An arginine on a β-strand, with helices and an aspartate-bearing loop close by, is the landmark of this site. It belongs to a CdiA-CT RNase A domain-containing protein from Nocardiopsaceae bacterium YIM 96095, and the binder is a 120-residue nanobody. Nothing was measured in a lab: every structure and every effect comes from a prediction.

Target sequence: MGGHTLDRHVGKDVEWLRRRAERDDLPQASSFTDQRTAEIAISNSLARNQNRIDNWINDADDAGQLVISKDPAGGNVGPIVRRDGSVKDGRKVTIVLRKDPNSDTGYRVHTAYPDK

Starting nanobody: QVQLVESGGGLVQAGGSLRLSCAASGSSIILYVMGWYRQAPGKQREVVATSLGPGNEKYADSVKGRFTISRDNDKNTVDLQMNNLKPEDTADYYCRADSLLESEPKYDYWGQGTQVTVSS

Co-folded model of the target and the binder:
């Protein structure tokens, strides 16, 4: 499993996620059910948002990240667990992209996770 | 870690066709930019075609209209259909996978190559 993108957001159970949210002072934490689910959800979201990504890449003055926030995934892609232990189905995906001039596309996926 | 194995190279007469196939194992190709590259004797390796994903293919000018890259994420393969071959297409052809994910140690992988010879 390469990089940080999938280490923290694939295959984590509810208790792990609840503790993550508490430890890191987050309102919630989420995880894709498995690696295949994550790959499909991310790939589909990148394809749906290609125009946005192209515009962002071509804007040389924009050095920030691109956040594809709460993009519909077409089904349940993994649990979202709040600090109080309540659990919801993640039916959207949030993806954070960073520019990387060493990439053929000019960007790489920094992180992604199920969202509501 | 992805391993890439090319096949389908050989000797073909000018004007003929070949289909190269790249089989990936060890990891899914879904989050990789897949590509075909070639290197003729005495020349530097050059890009022939890449597939960023469905509907996002790019081609070198010298092969446009003659070559078609296609990926099959379910079979974990990427193919290169080469039509109307010319002697200048003679080269070793290599498959490449370049990861869309951040990775500290390595994000691209190469196959060992398959040779294409186009005779006049």
């Amino acid at each position: 499993m390469g990089g940080h993108t999938l280490d923290r957001h694939v295959g984590k159970d509810v208790e792990w996620l609840r503790r993550r949210a508490e430890r890191d002072d987050l309102p919630q934490a989420s995880s894709f059910t498995d690696q295949r689910t994550a790959e499909i959800a991310i790939s589909n979201s990148l394809a749906r948002n290609q125009n946005r990504i192209d515009n962002w890449i071509n804007d040389a003055d924009d050095a920030g990240q691109l956040v594809i926030s709460k993009d519909p995934a077409g089904g349940n892609v993994g649990p979202i667990v709040r600090r109080d232990g309540s659990v919801k189905d993640g039916r959207k995906v949030t993806i954070v992209l960073r520019k990387d001039p060493n990439s053929d596309t000019g960007y790489r996926v920094h992180t992604a996770y199920p969202d509501k | 870690q992805v391993q890439l194995v090319e096949s389908g190279g050989g000797l073909v007469q000018a004007g003929g066709s070949l289909r190269l196939s790249c089989a990936a194992s060890g990891s899914s190709i879904i989050l990789y930019v897949m590509g075909w590259y070639r290197q003729a004797p005495g020349k530097q390796r050059e890009v022939v075609a890449t597939s960023l994903g469905p509907g996002n293919e790019k081609y070198a000018d010298s092969v446009k209209g003659r070559f078609t890259i296609s990926r099959d994420n379910d079979k974990n393969t990427v193919d290169l259909q080469m039509n109307n071959l010319k002697p200048e297409d003679t080269a070793d052809y290599y498959c490449r996978a370049d990861s869309l994910l951040e990775s500290e140690p390595k994000y691209d992988y190469w196959g060992q190559g398959t040779q294409v010879t186009v005779s006049s």

Residues are numbered sequentially along each chain, not by an antibody scheme. In the starting model, the nanobody's CDR3 runs along the target strand holding that arginine, Arg108, while CDR1 rests on the helix carrying target Glu39, Ile42 and Ser43. All mutations are in the binder, and each variant is compared with the parent, the best design so far.

What does D98E/L101Y do in CDR3? Result: the variant is expected to be a much weaker binder. In the parent, binder Asp98 forms a salt bridge with target Arg108, and binder Leu101 packs against target Val109. The variant has no reliable docked structure. Glutamate keeps the charge but reaches farther, and tyrosine needs more room than leucine, so either could upset the fit.

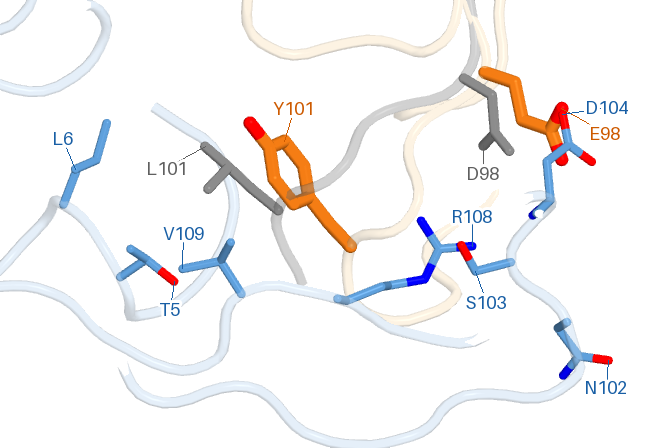
L101Y and D98E laid onto the parent's pose near target Arg108 and Val109, with old side chains gray, new ones orange and target residues blue. Here and below, any dashes link polar atoms that lie close in one sampled model; the text follows the consensus of the predictions, so the two can differ.

How does E57T fare in CDR2? Result: it is expected to hurt badly. Binder Glu57 has no consistent contact with the target, yet with threonine there the model cannot place the nanobody with confidence. The contacts do not explain this.

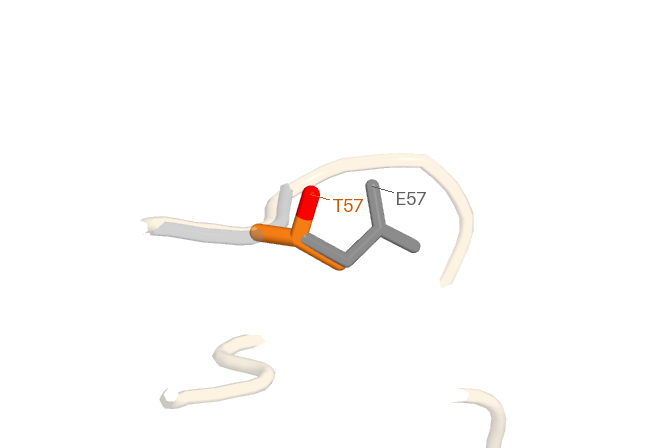
E57T laid onto the parent's pose, with no target residue close enough to draw.

What about L100N in CDR3? Result: a far weaker binder is expected. Binder Leu100 lies against target Tyr107, and its backbone hydrogen-bonds to that of target Val109. With asparagine, no dependable pose emerges. Asparagine is similar in size but polar, which suggests that a nonpolar side chain matters here.

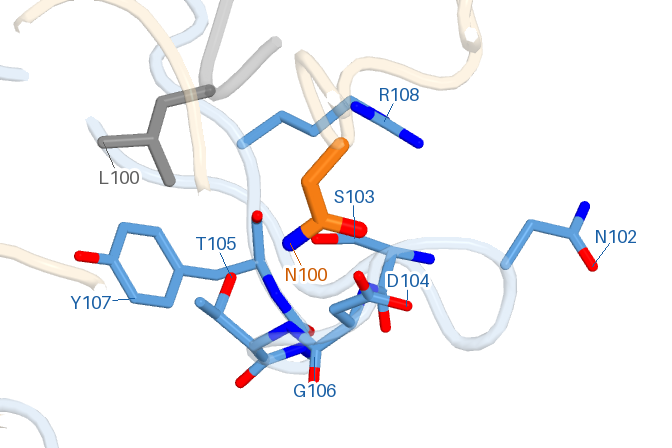
L100N laid onto the parent's pose near target Thr105, Tyr107 and Arg108.

And L100Y/Y107N, both in CDR3? Result: the pair is expected to hurt severely. Besides replacing Leu100, it removes the binder's own Tyr107, which leans on target Arg108, and the binding mode becomes uncertain. A ring at position 100 may be too bulky, though the loss of the contact with arginine could also contribute.

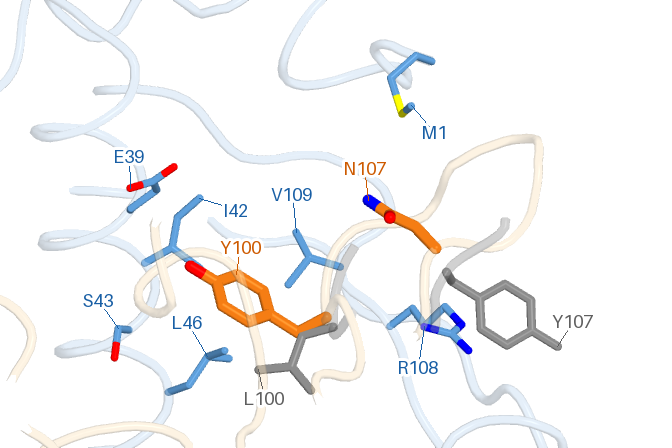
L100Y and Y107N, shown with target Ile42, Leu46, Arg108 and Val109.

What happens with E104S/Y107L, toward the end of CDR3? Result: this is expected to be a stronger binder, and it becomes the parent. Binder Glu104 had no lasting contact, whereas Ser104 makes a backbone-to-backbone hydrogen bond with target Gly2. Binder Leu107 does not keep the tyrosine's steady contact with target Arg108, so that ring appears dispensable. Binder Asp98 also loses its close approach to target Asp104, while binder Lys106 comes near the like-charged Arg108. A small serine may let the loop settle closer to the target, but neither mutation is tested alone.

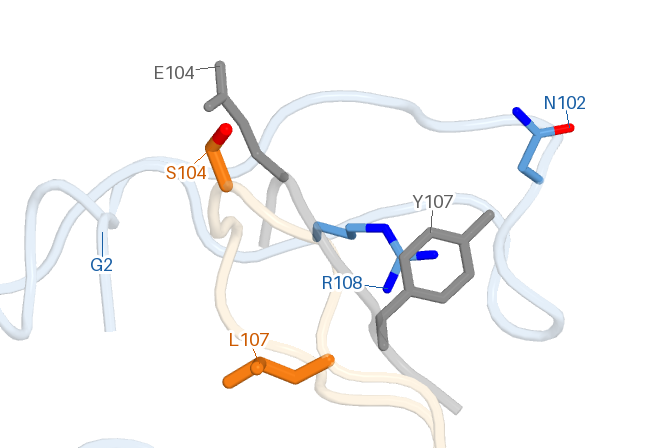
Y107L and E104S, shown with target Gly2, Asn102 and Arg108.

What comes of G53V/E102A, spanning CDR2 and CDR3? Result: the combination is expected to help, and both mutations are carried forward. Binder Val53 packs on target Ala47, giving a nonpolar contact where glycine had no side chain to offer. Binder Ala102 gives up the glutamate's packing on target Arg108, Val109 and His110, and its hydrogen bond to His110, but keeps the backbone bond to Val109. The backbone therefore seems to be what counts at 102. Elsewhere, binder Asp98 returns to target Asp104, Lys106 moves off target Arg108, and binder Leu100 loses its contact with target Tyr107.

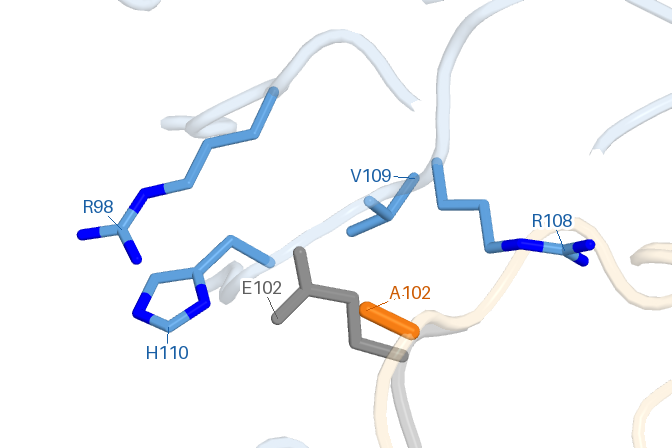
E102A, shown with target Arg108, Val109 and His110.

Where does L52E/L107W, again in CDR2 and CDR3, leave the design? Result: it is expected to be a much weaker binder. In the current parent, binder Leu52 touches target Thr105, and binder Leu107 has come to rest on target Arg108. The variant finds no convincing pose. Glutamate may be unwelcome so near target Asp104, or tryptophan may crowd the arginine.

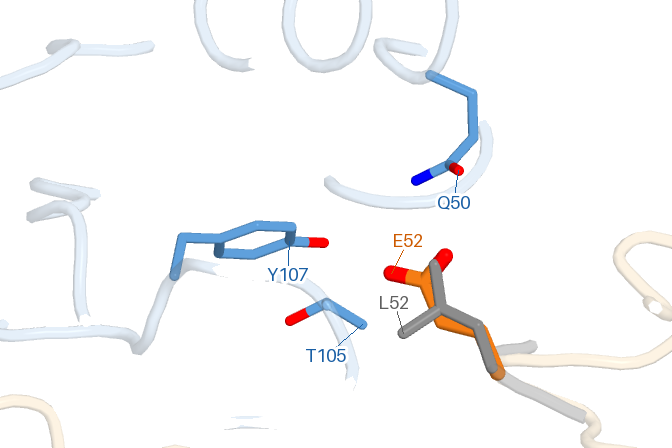
L52E laid onto the parent's pose near target Gln50, Thr105 and Tyr107.

How does V53I/N56H play out in CDR2? Result: predicted binding is about the same, so the parent stays. Binder Ile53 sits on target Ala47 as valine did. At binder position 56, asparagine's hydrogen bond to target Gln50 gives way to histidine packing on Ala47 and Gln50, and binder Leu52 shifts from target Thr105 to Gln50. This end of the helix seems to accept several arrangements.

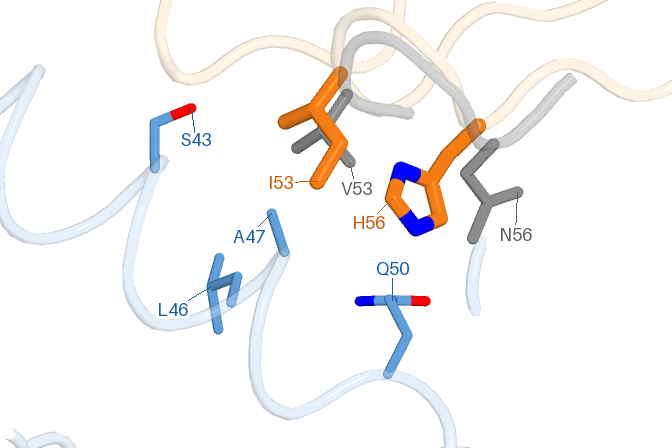
V53I and N56H, shown with target Leu46, Ala47 and Gln50.

What is the effect of L31I/L52E, in CDR1 and CDR2? Result: it is expected to hurt a great deal. Binder Leu31 nestles among target Glu39, Ile42 and Ser43, and the variant cannot be docked reliably. Isoleucine branches closer to the backbone and may fit that surface poorly. But L52E, replacing the leucine on target Thr105, also appeared in the previous large drop and could account for both.

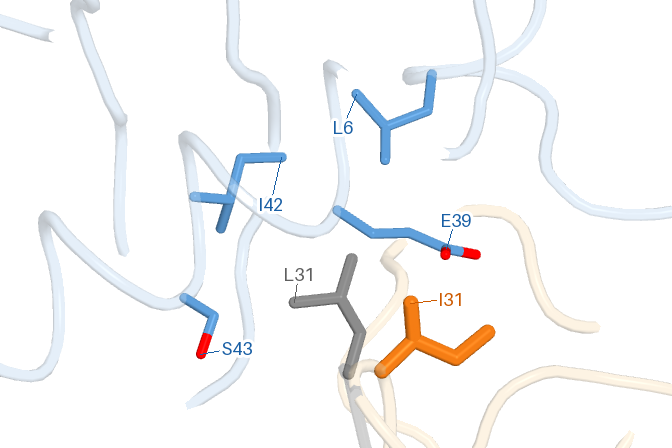
L31I laid onto the parent's pose near target Glu39, Ile42 and Ser43.

How about L31Y/S99I, in CDR1 and CDR3? Result: expect a far weaker binder. Binder Ser99 hydrogen-bonds through its backbone to target Arg108, and with both it and Leu31 replaced, the pose is no longer trustworthy. Both new side chains are bulkier, so crowding against the target's helix or strand is plausible.

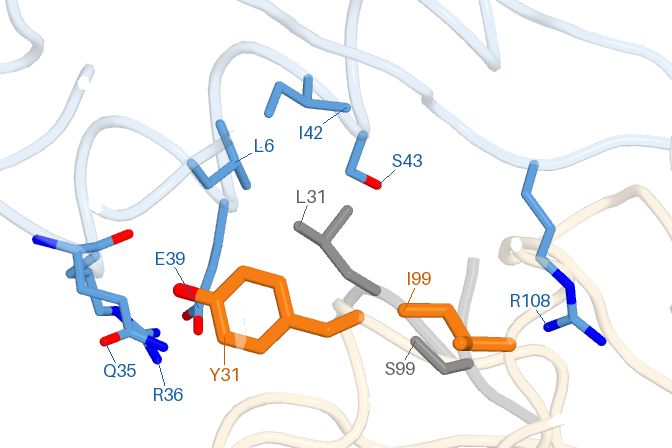
L31Y and S99I laid onto the parent's pose near target Glu39, Ile42 and Arg108.

What follows from D98R/P105Y in CDR3? Result: it is expected neither to help nor to hurt, and is not kept. Binder Asp98 pairs with target Arg108 but sits near the like-charged target Asp104. Arg98 switches partners and forms a salt bridge with Asp104, so either charge can apparently find a match here. Binder position 105 makes no steady contact as proline or tyrosine, and binder Leu107 slips off target Arg108.

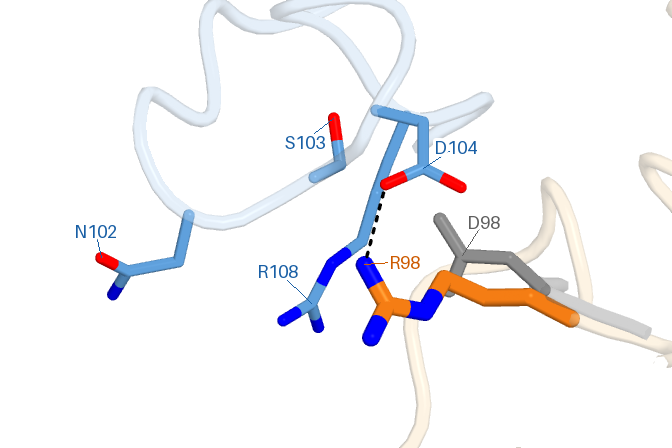
D98R, shown with target Asp104 and Arg108.

What does L100F do on its own in CDR3? Result: it is expected to make a much weaker binder. The parent's Leu100 pairs its backbone with target Val109, and phenylalanine leaves the model without a credible pose. Since phenylalanine is also nonpolar, hydrophobicity alone seems insufficient. Taken with asparagine and tyrosine, this suggests the position needs leucine's shape as well.

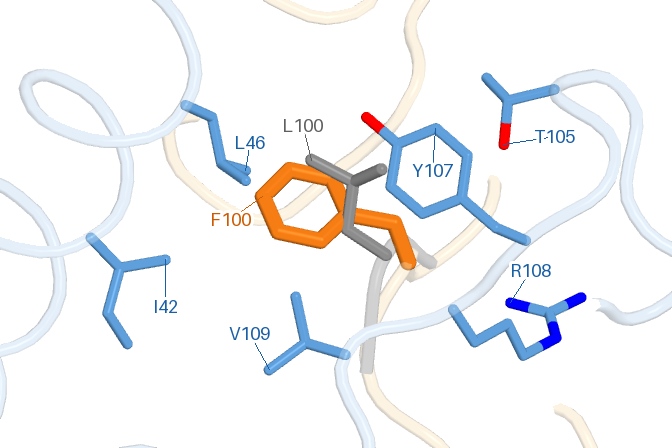
L100F, shown with target Leu46, Tyr107 and Val109.

How does L31M/V33L fare in CDR1? Result: the pair is expected to hurt substantially. Binder Met31 still reaches target Glu39 and Ile42 but misses Ser43. Binder Leu33 presses on target Asp104 and Thr105, which valine only grazed. Meanwhile binder Ser28 loses its hydrogen bond to Glu39, and binder Leu52 and Asp98 lose their packing on Thr105 and Asp104 respectively, although binder Asn56 gains packing on target Gln50. The larger residue at 33 may displace its neighbours, or methionine may seat CDR1 less well.

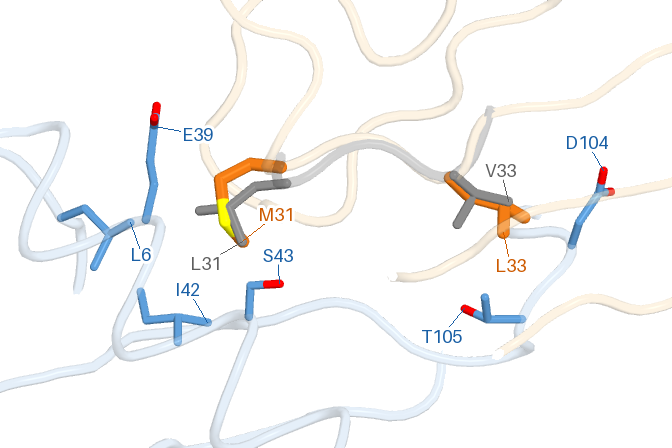
L31M and V33L, shown with target Glu39, Ile42, Asp104 and Thr105.

And S103Y in CDR3? Result: no real change in binding is expected, and the parent stands. Binder Ser103 hydrogen-bonds to the backbone of target Gly3 and Thr5 and touches His4. Tyrosine keeps only the packing on His4, while binder Asn56 gains packing on target Gln50. Those hydrogen bonds look replaceable.

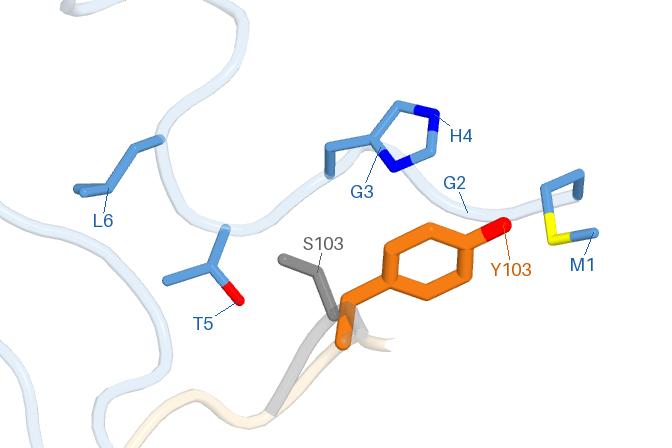
S103Y, shown with target Gly3, His4 and Thr5.

What happens with L101R/S103H in the same loop? Result: this variant is expected to be far weaker. Binder Leu101 packs against target Leu6 and Val109, with binder Ser103 beside the target's N-terminus, and the variant has no well-defined pose. Because position 103 tolerated tyrosine, the likelier cause is the charged arginine on a nonpolar patch, though histidine is not ruled out.

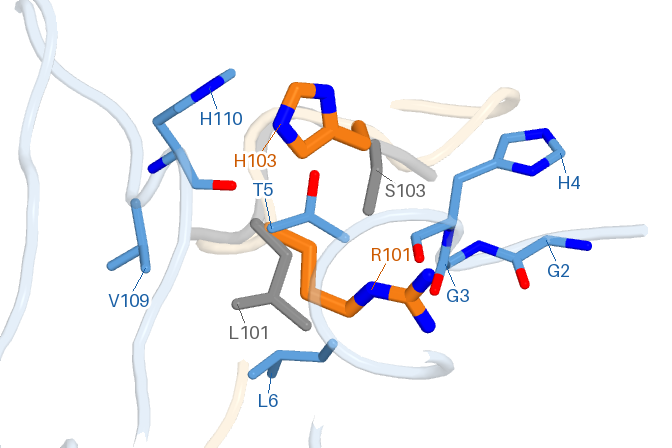
L101R and S103H laid onto the parent's pose near target His4, Leu6 and Val109.

What about L31N/S99K, in CDR1 and CDR3? Result: it is expected to hurt heavily. No secure placement is found for the nanobody. Asparagine puts a polar group where binder Leu31 met target Ile42, and lysine replaces binder Ser99 with a long, positive side chain beside target Arg108. Either could be costly.

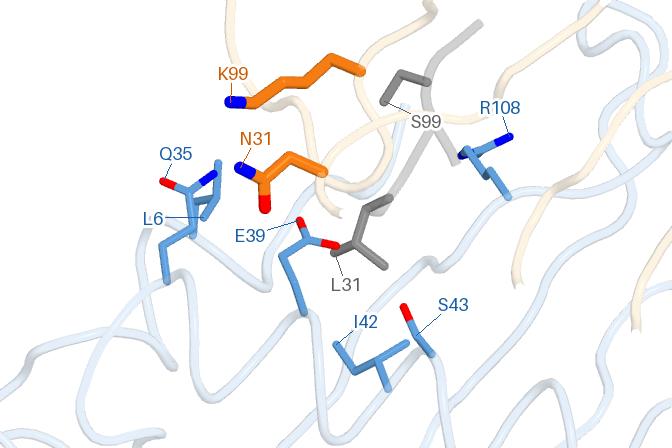
L31N and S99K, shown with target Glu39, Ile42 and Arg108.

What does P54V do in CDR2? Result: the variant is expected to be a stronger binder and takes over as the parent. Binder Pro54 had no stable contact, while Val54 packs on target Leu46 and Ala47. The interface rearranges around it: binder Val53 leaves Ala47, and binder Asn56 and Asp98 lose hydrogen bonds to target Gln50 and Asp104 respectively. In exchange, binder Val33 meets Asp104, and binder Leu100 packs on target Thr105 and Tyr107. This single mutation earns the credit, probably by covering nonpolar helix surface and perhaps by freeing the backbone from proline's ring.

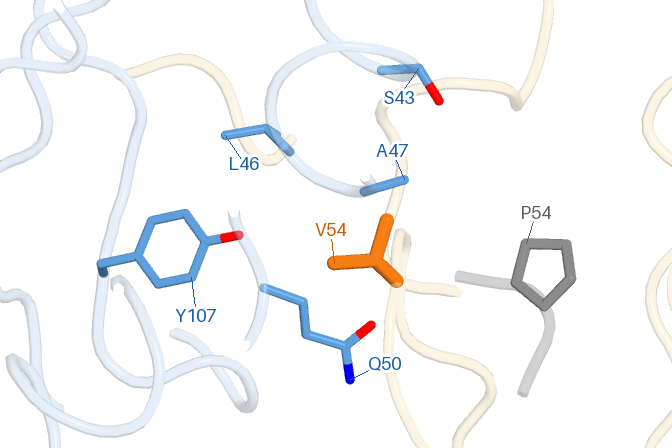
P54V, with the old binder laid onto the new pose near target Leu46, Ala47 and Gln50.

How does L31S/S99R turn out, in CDR1 and CDR3? Result: a much weaker binder is expected, and again the pose is uncertain. Serine is probably too small to replace binder Leu31 against the target helix, and arginine at binder position 99 may repel target Arg108. Every change at 99 comes with one at 31, so their effects cannot be separated.

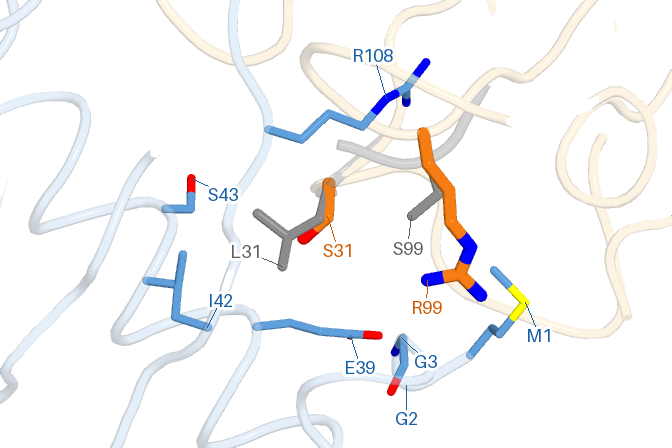
L31S and S99R laid onto the parent's pose near target Glu39, Ile42 and Arg108.

The best design overall carries G53V/P54V/E102A/E104S/Y107L. It is expected to be a much stronger binder than the starting nanobody, and its interface is predicted with confidence.

Final nanobody: QVQLVESGGGLVQAGGSLRLSCAASGSSIILYVMGWYRQAPGKQREVVATSLVVGNEKYADSVKGRFTISRDNDKNTVDLQMNNLKPEDTADYYCRADSLLASSPKLDYWGQGTQVTVSS

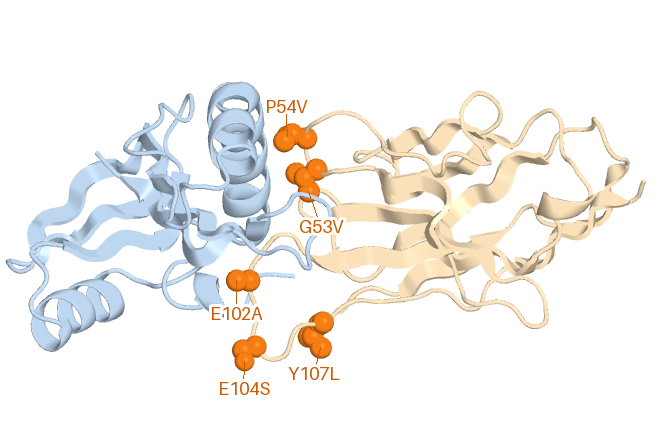
The whole final complex, with the target pale blue, the binder pale orange and side chains that differ from the start as orange spheres.

For this target, the predictions favor a CDR3 whose backbone hydrogen-bonds to the strand at Arg108 and Val109, through binder positions 99, 100 and 102. They favor leucine at binder 100, against target Thr105, Tyr107 and Val109, where both a polar amide and an aromatic ring fare poorly. Alanine suffices at binder 102, and position 98 can take a charge that pairs with either target Arg108 or Asp104. In CDR2, a compact nonpolar side chain at 54 suits target Leu46 and Ala47.

On evidence from paired mutations only, the predictions also favor keeping binder Leu31 on the helix around target Ile42, binder Leu101 on target Leu6 and Val109, and a small residue at 99, while avoiding glutamate at 52. Threonine at binder 57 is disfavored for reasons the contacts do not reveal. The most room to experiment appears to lie at binder positions 53, 56, 103 and 105.